# Substitutions in a minibinder against an HTH hxlR-type protein

A tyrosine near the end of a helix marks this site on an HTH hxlR-type domain-containing protein from Bacteroidota. The site also takes in a short stretch of strand and a long helix that mixes hydrophobic and charged side chains.

Target sequence: MGKSNFKSEPGIERQLALQDALDILRGKWKILILRSLYLYGTMRFKDLLEASKNITPKVLSNELQQLELNLLITRTVNNTKPITVSYELTNHAIETLPVIKALIEFGLKHRKKIKDN

The binder is a helical protein of 92 residues that faces the target with its second and third helices.

Starting binder sequence: MSIAEKIREILERAHRERKFSKPKYKEEFRILTDFMVEAAEEYEETGDEYALEMVEIFYSDLPTFLRHNTGDPERTERLDKRLKELVEELKQ

Modelled complex:
């Protein structure tokens, strides 16, 4: 593949921004976890495990860690017996709602196109 | 008054009047309901069946969202009943 010309700063910035968005939201589970949290509000790990059908605890923990690192969720250790951990969306995560809407719209159109062919 | 405008009015009233447990849930409600109204307007203007599907997706999420992020289940059920009536009317 030949080199693309990245000398234009606006073009480079847009490509890096796209790469960041994809890295943050990539994978089967991150969008689904975000959707669960905006529907149900604060959720414990156990609740997310149940809501994310067929996810393993190890995968869920990794996905939550990445979402927290990217400032999309906050993790709270509760003063309960036994100790519980809860998760909720940050204000920054609100910016993902239009993205989720667009993905649903495209997915619906795509499924129809495949089904009709 | 169009059905989309009726949907907008009841959702804007809920946004103003409902007590959300956190300010971010109030903003989330506004964004989600704007999506629903925009989809209803698109469906009325164009007949685009995908717009109607988007209305139904957002409509189905709202009662769950309100049950978990506000404290008034009776108002949530009244809103759900009213929205259901309007969505059925939109399909006619």

Nothing here is measured in a lab: every structure and every outcome is computed. Each trial makes substitutions in the best binder so far, called the parent sequence, and is compared with it.

## Helix 3 and the patch around target Y38

Trial 1. What does F65->V do?

Prediction: The variant is expected to be a stronger binder. In helix 3, binder F65 rests against target Y38, whereas valine meets target L39. Binder E28 now reaches target Y38, and both it and binder E27 lose their packing against target I94. The smaller side chain may let the helices settle more comfortably around the tyrosine. F65->V is carried forward.

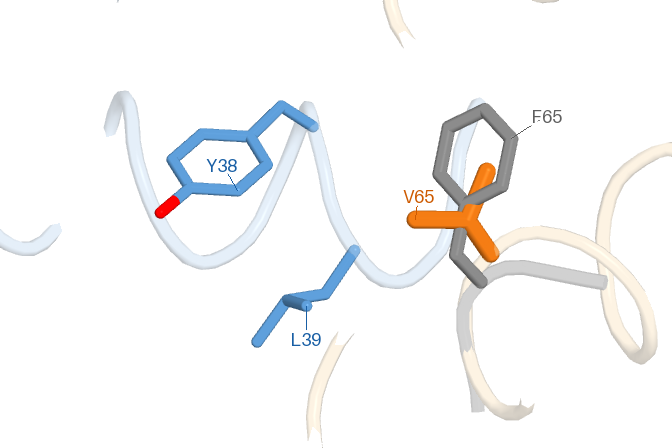
F65->V beside target Y38 and L39, with the old side chain in gray, the new one in orange and target residues in blue. In every panel, a dashed line is a polar contact in that particular model; the discussion ignores those that don't recur across predictions.

Trial 2. How does K22->H/T64->F compare?

Prediction: A far weaker binder is expected. In the parent sequence, loop residue K22 forms a salt bridge with target E88, and T64 lies against target L39 and Y40. The variant cannot be placed reliably on the target. A mostly neutral histidine could lose the bridge and phenylalanine could crowd its neighbours, but this trial does not separate the two.

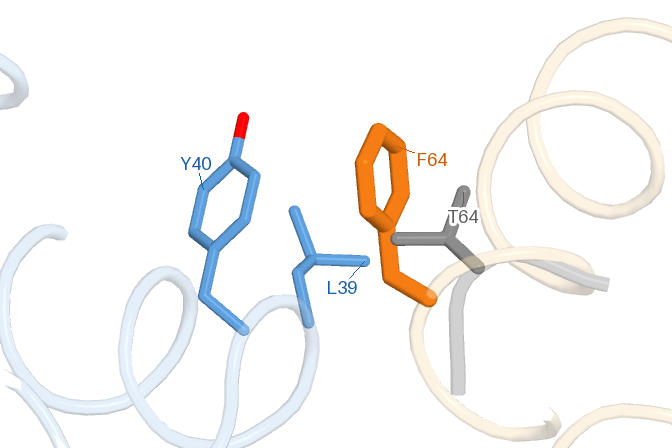
T64->F with target L39 and Y40.

Trial 3. What follows from D61->V?

Prediction: This is expected to be a much weaker binder. Binder D61 pairs its negative charge with target R35 and also touches target L39. With valine there, no dependable complex emerges. Valine could offer a hydrophobic contact but cannot form the salt bridge, which suggests that the charge pair matters.

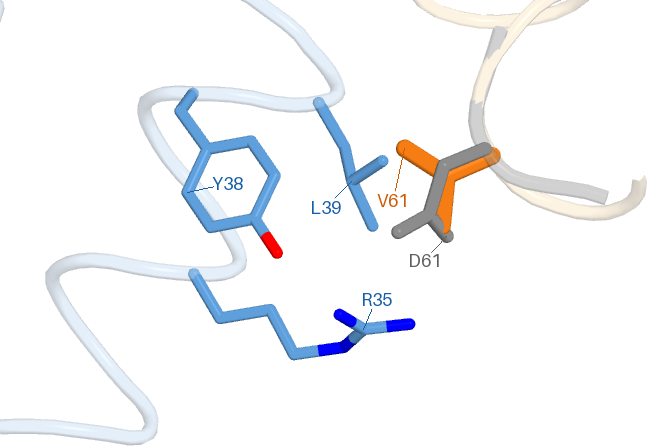
D61->V laid onto the parent sequence's pose, with target R35, Y38 and L39.

Trial 4. What happens with V65->A?

Prediction: Alanine is expected to make a far weaker binder. Binder V65 reaches target L39, while the alanine variant has no clear docking position. Taken with trial 1, this points to a preferred size: phenylalanine may be too bulky, and a lone methyl group too small to fill the space.

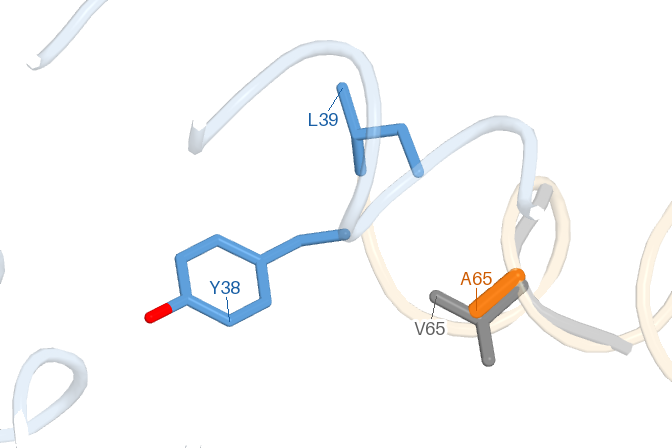
V65->A with target Y38 and L39.

## Along the target's long helix and the neighbouring loop

Trial 5. What is the effect of F35->D/H68->Y?

Prediction: The pair is expected to give a much weaker binder. Binder F35 in helix 2 lies across target L97, P98 and K101, and binder H68 leans on target Y40. The variant's placement is uncertain. Burying an aspartate against leucine and proline is plausibly costly, though neither substitution is tested alone.

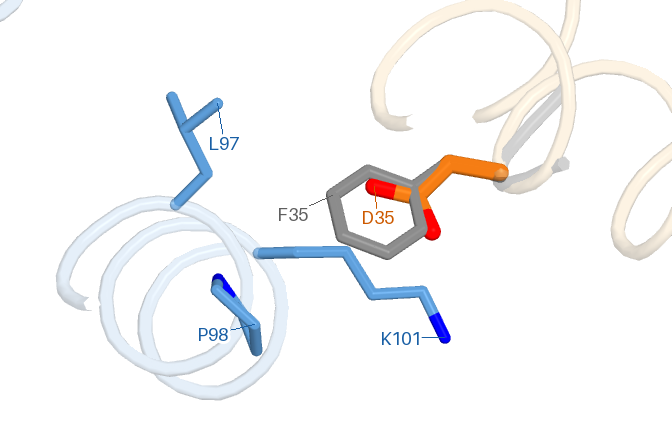
F35->D laid onto the parent sequence's pose, with target L97, P98 and K101.

Trial 6. How does Y25->L fare?

Prediction: It is expected to be a far weaker binder. Binder Y25 covers target G41, in a loop, and the leucine variant finds no convincing fit. Glycine leaves its backbone exposed, so a flat ring may suit it better than a branched side chain. Leucine also lacks the hydroxyl that could reach nearby target E88.

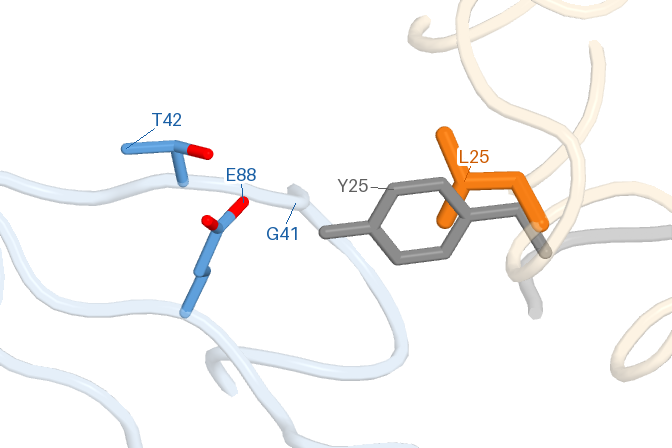
Y25->L with target G41, T42 and E88.

Trial 7. What does E53->R do?

Prediction: The expected result is a much weaker binder. Binder E53 in helix 3 touches target L108, but the arginine variant is too uncertainly placed to read its contacts. Target K109 and K112 lie along that stretch of helix, so reversing the charge may turn attraction into repulsion, although E53 shows no salt bridge to either.

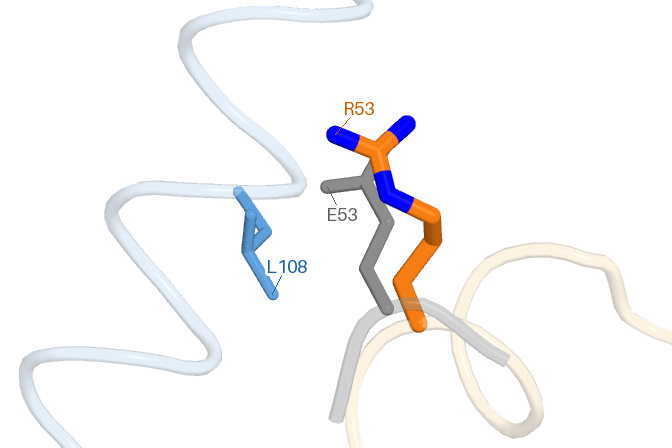
E53->R with target L108.

Trial 8. What comes of L32->G?

Prediction: Glycine is expected to yield a far weaker binder. Binder L32 sits against target Y38, and without it the complex is poorly defined. Glycine removes a hydrophobic side chain and tends to loosen helices, and either effect could be responsible.

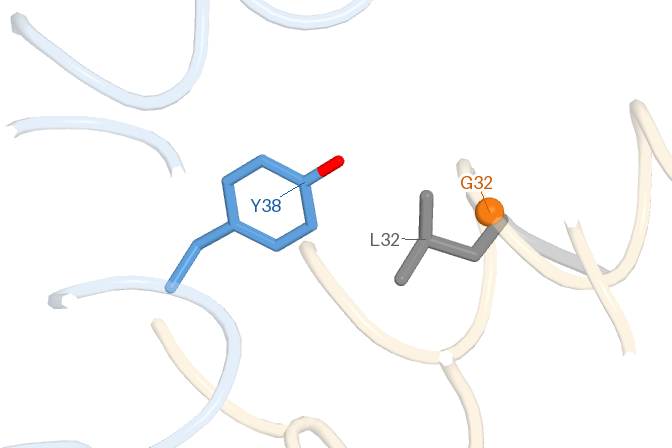
L32->G laid onto the parent sequence's pose, with target Y38.

Trial 9. How does E27->Q compare?

Prediction: Binding is expected to stay about the same. Binder E27 only grazes target I94, while glutamine settles against it. Elsewhere, binder E42 no longer sits close to the like charge of target E105. Neither shift brings a clear benefit, so the charge at position 27 seems dispensable. The parent sequence keeps E27.

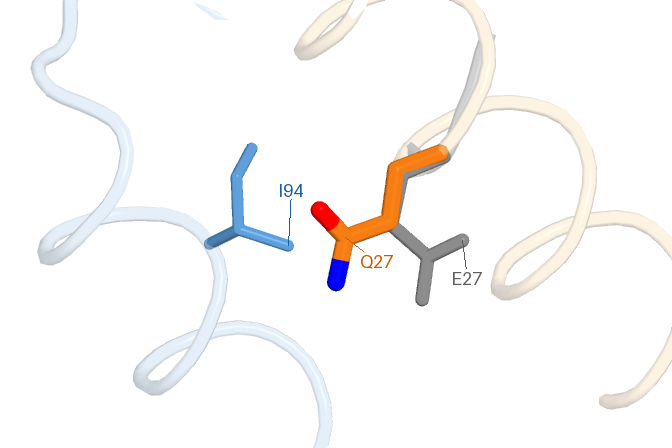
E27->Q with target I94.

## The edges near target Y40, E88 and L108

Trial 10. What does T64->F do on its own?

Prediction: It is expected to produce a much weaker binder. Binder T64 fits against target L39 and Y40, and with phenylalanine no trustworthy arrangement appears, perhaps because the ring has no room. This substitution is enough to account for trial 2, leaving the effect of K22->H unknown.

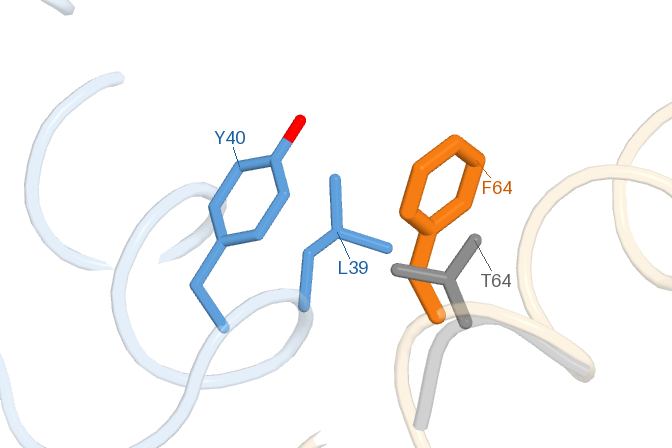
T64->F beside target L39 and Y40.

Trial 11. What happens with K24->R/H68->Y?

Prediction: The variant is expected to be a comparable binder. Like K24, binder R24 touches target L89 and hydrogen-bonds to its backbone, but it trades the salt bridge with target E88 for contact with target I94. Binder Y68 meets target Y40 as histidine does, and binder E27 gains contact with target I94. These similar side chains seem tolerated together, which makes F35->D the likelier cause in trial 5. Neither substitution is kept.

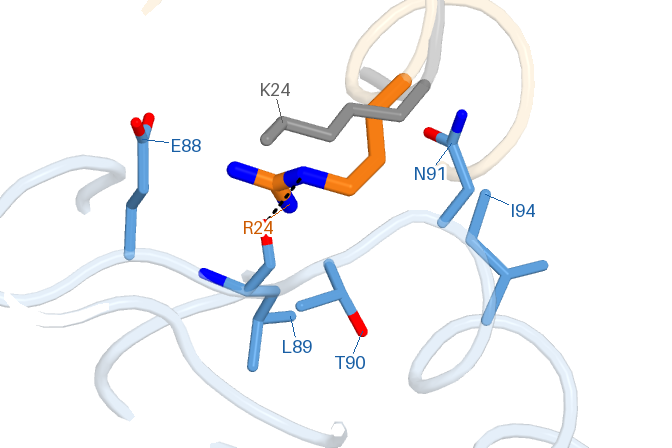
K24->R with target E88, L89, T90, N91 and I94.

Trial 12. What is the effect of E53->W?

Prediction: A far weaker binder is expected. Binder E53 adjoins the hydrophobic target L108, yet tryptophan leaves the docking unresolved. Arginine and tryptophan both add bulk and remove a negative charge, so this position may depend on glutamate's size, its charge or both.

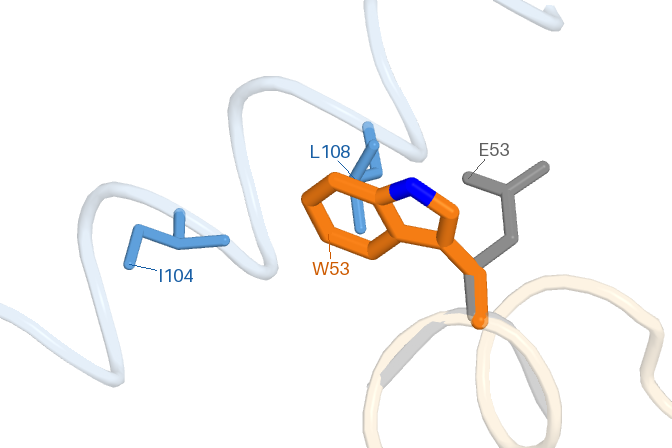
E53->W laid onto the parent sequence's pose, with target I104 and L108.

## The centre around target Y38 and L97, and the scaffold behind it

Trial 13. How does L32->R/D61->E fare?

Prediction: Together they are expected to make a much weaker binder. In the parent sequence, L32 meets target Y38, while D61 bridges to target R35 and touches target L39. The variant has no reliable bound position. Arginine brings charge into a hydrophobic contact, and glutamate keeps the acid but lengthens its reach, so either or both may disturb the fit.

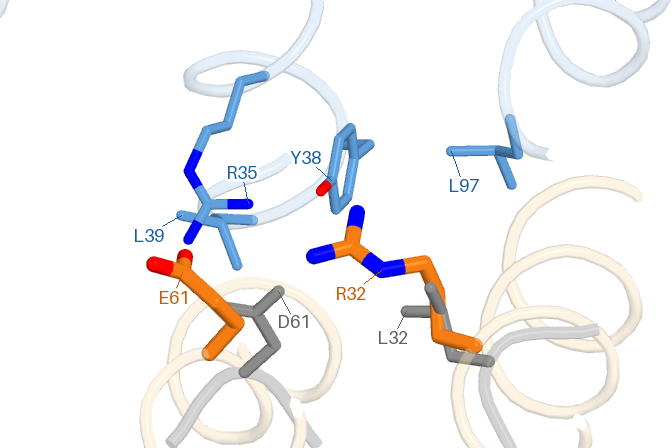
L32->R/D61->E laid onto the parent sequence's pose, with target R35, Y38, L39 and L97.

Trial 14. What follows from E28->I?

Prediction: This is expected to be a far stronger binder. Binder E28 lies against target Y38 and L97, and isoleucine keeps those contacts while adding target I94. Binder K22 also gains packing against target E88, binder E27 meets target I94, and binder N69 hydrogen-bonds to the backbone of target L39. A hydrophobic side chain probably suits this patch because it avoids the cost of burying a charge. E28->I joins the parent sequence.

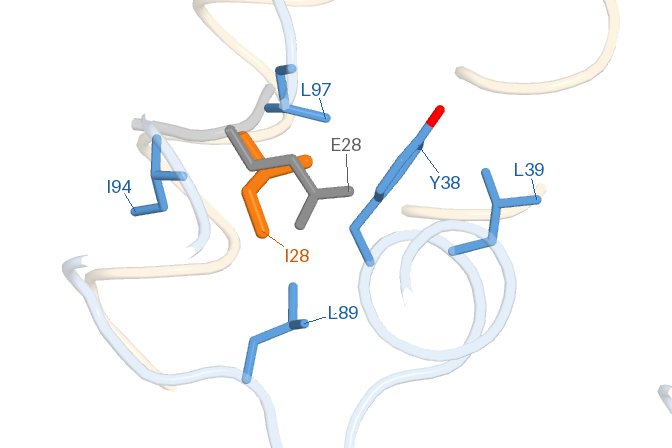
E28->I with target Y38, L39, L89, I94 and L97.

Trial 15. What does I10->S/D48->E do?

Prediction: A stronger binder is expected. Neither position 10 in helix 1 nor position 48 in a loop holds a steady contact with the target, before or after. Binder Y50 gains contact with target E105 and loses it with target K112. The contacts do not clearly explain the gain, and neither substitution can be credited alone. Both are carried forward.

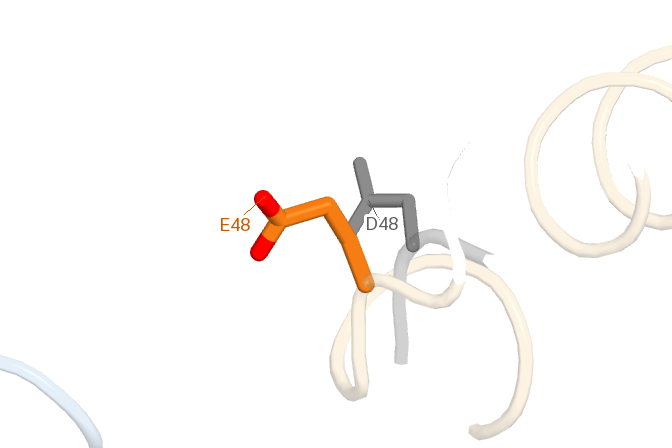
D48->E, with no target residue close enough to be drawn.

Trial 16. What comes of F35->Y?

Prediction: The variant is expected to bind about as well as the parent sequence. Binder Y35 retains phenylalanine's contacts with target L97 and K101 but loses the one with target P98. The shared aromatic ring seems to do the work, with no net gain from the hydroxyl. F35 stays.

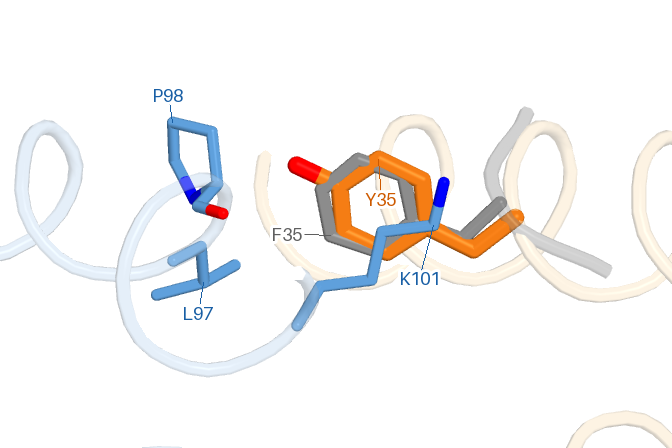
F35->Y with target L97, P98 and K101.

## The whole interface

The best design of the series carries I10->S/E28->I/D48->E/F65->V. It is expected to be a far stronger binder than the starting sequence, and its interface is predicted with confidence.

Final binder sequence: MSIAEKIRESLERAHRERKFSKPKYKEIFRILTDFMVEAAEEYEETGEEYALEMVEIFYSDLPTVLRHNTGDPERTERLDKRLKELVEELKQ

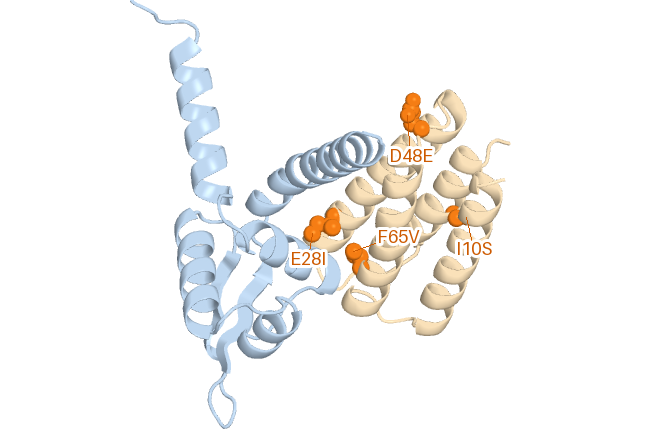
The final complex, with the target in pale blue, the binder in pale orange and side chains that differ from the start as orange spheres.

What does this target want from a binder?

The predictions favor a hydrophobic face on helix 2 against target Y38, I94 and L97, with isoleucine at binder position 28, leucine at 32 and an aromatic ring at 35. They also favor binder Y25, which in the final model covers target G41 and hydrogen-bonds to target E88. On helix 3, they favor aspartate at 61 opposite target R35, glutamate at 53 beside target L108, and compact threonine and valine at 64 and 65 against target L39. Binder positions 24, 27 and 68 appear to accept similar side chains.

The predictions argue against charge in the hydrophobic centre, most clearly at binder position 28, and against bulky replacements at 53 or 64. They also disfavor valine at 61, leucine at 25, glycine at 32, and a side chain at 65 as large as phenylalanine or as small as alanine.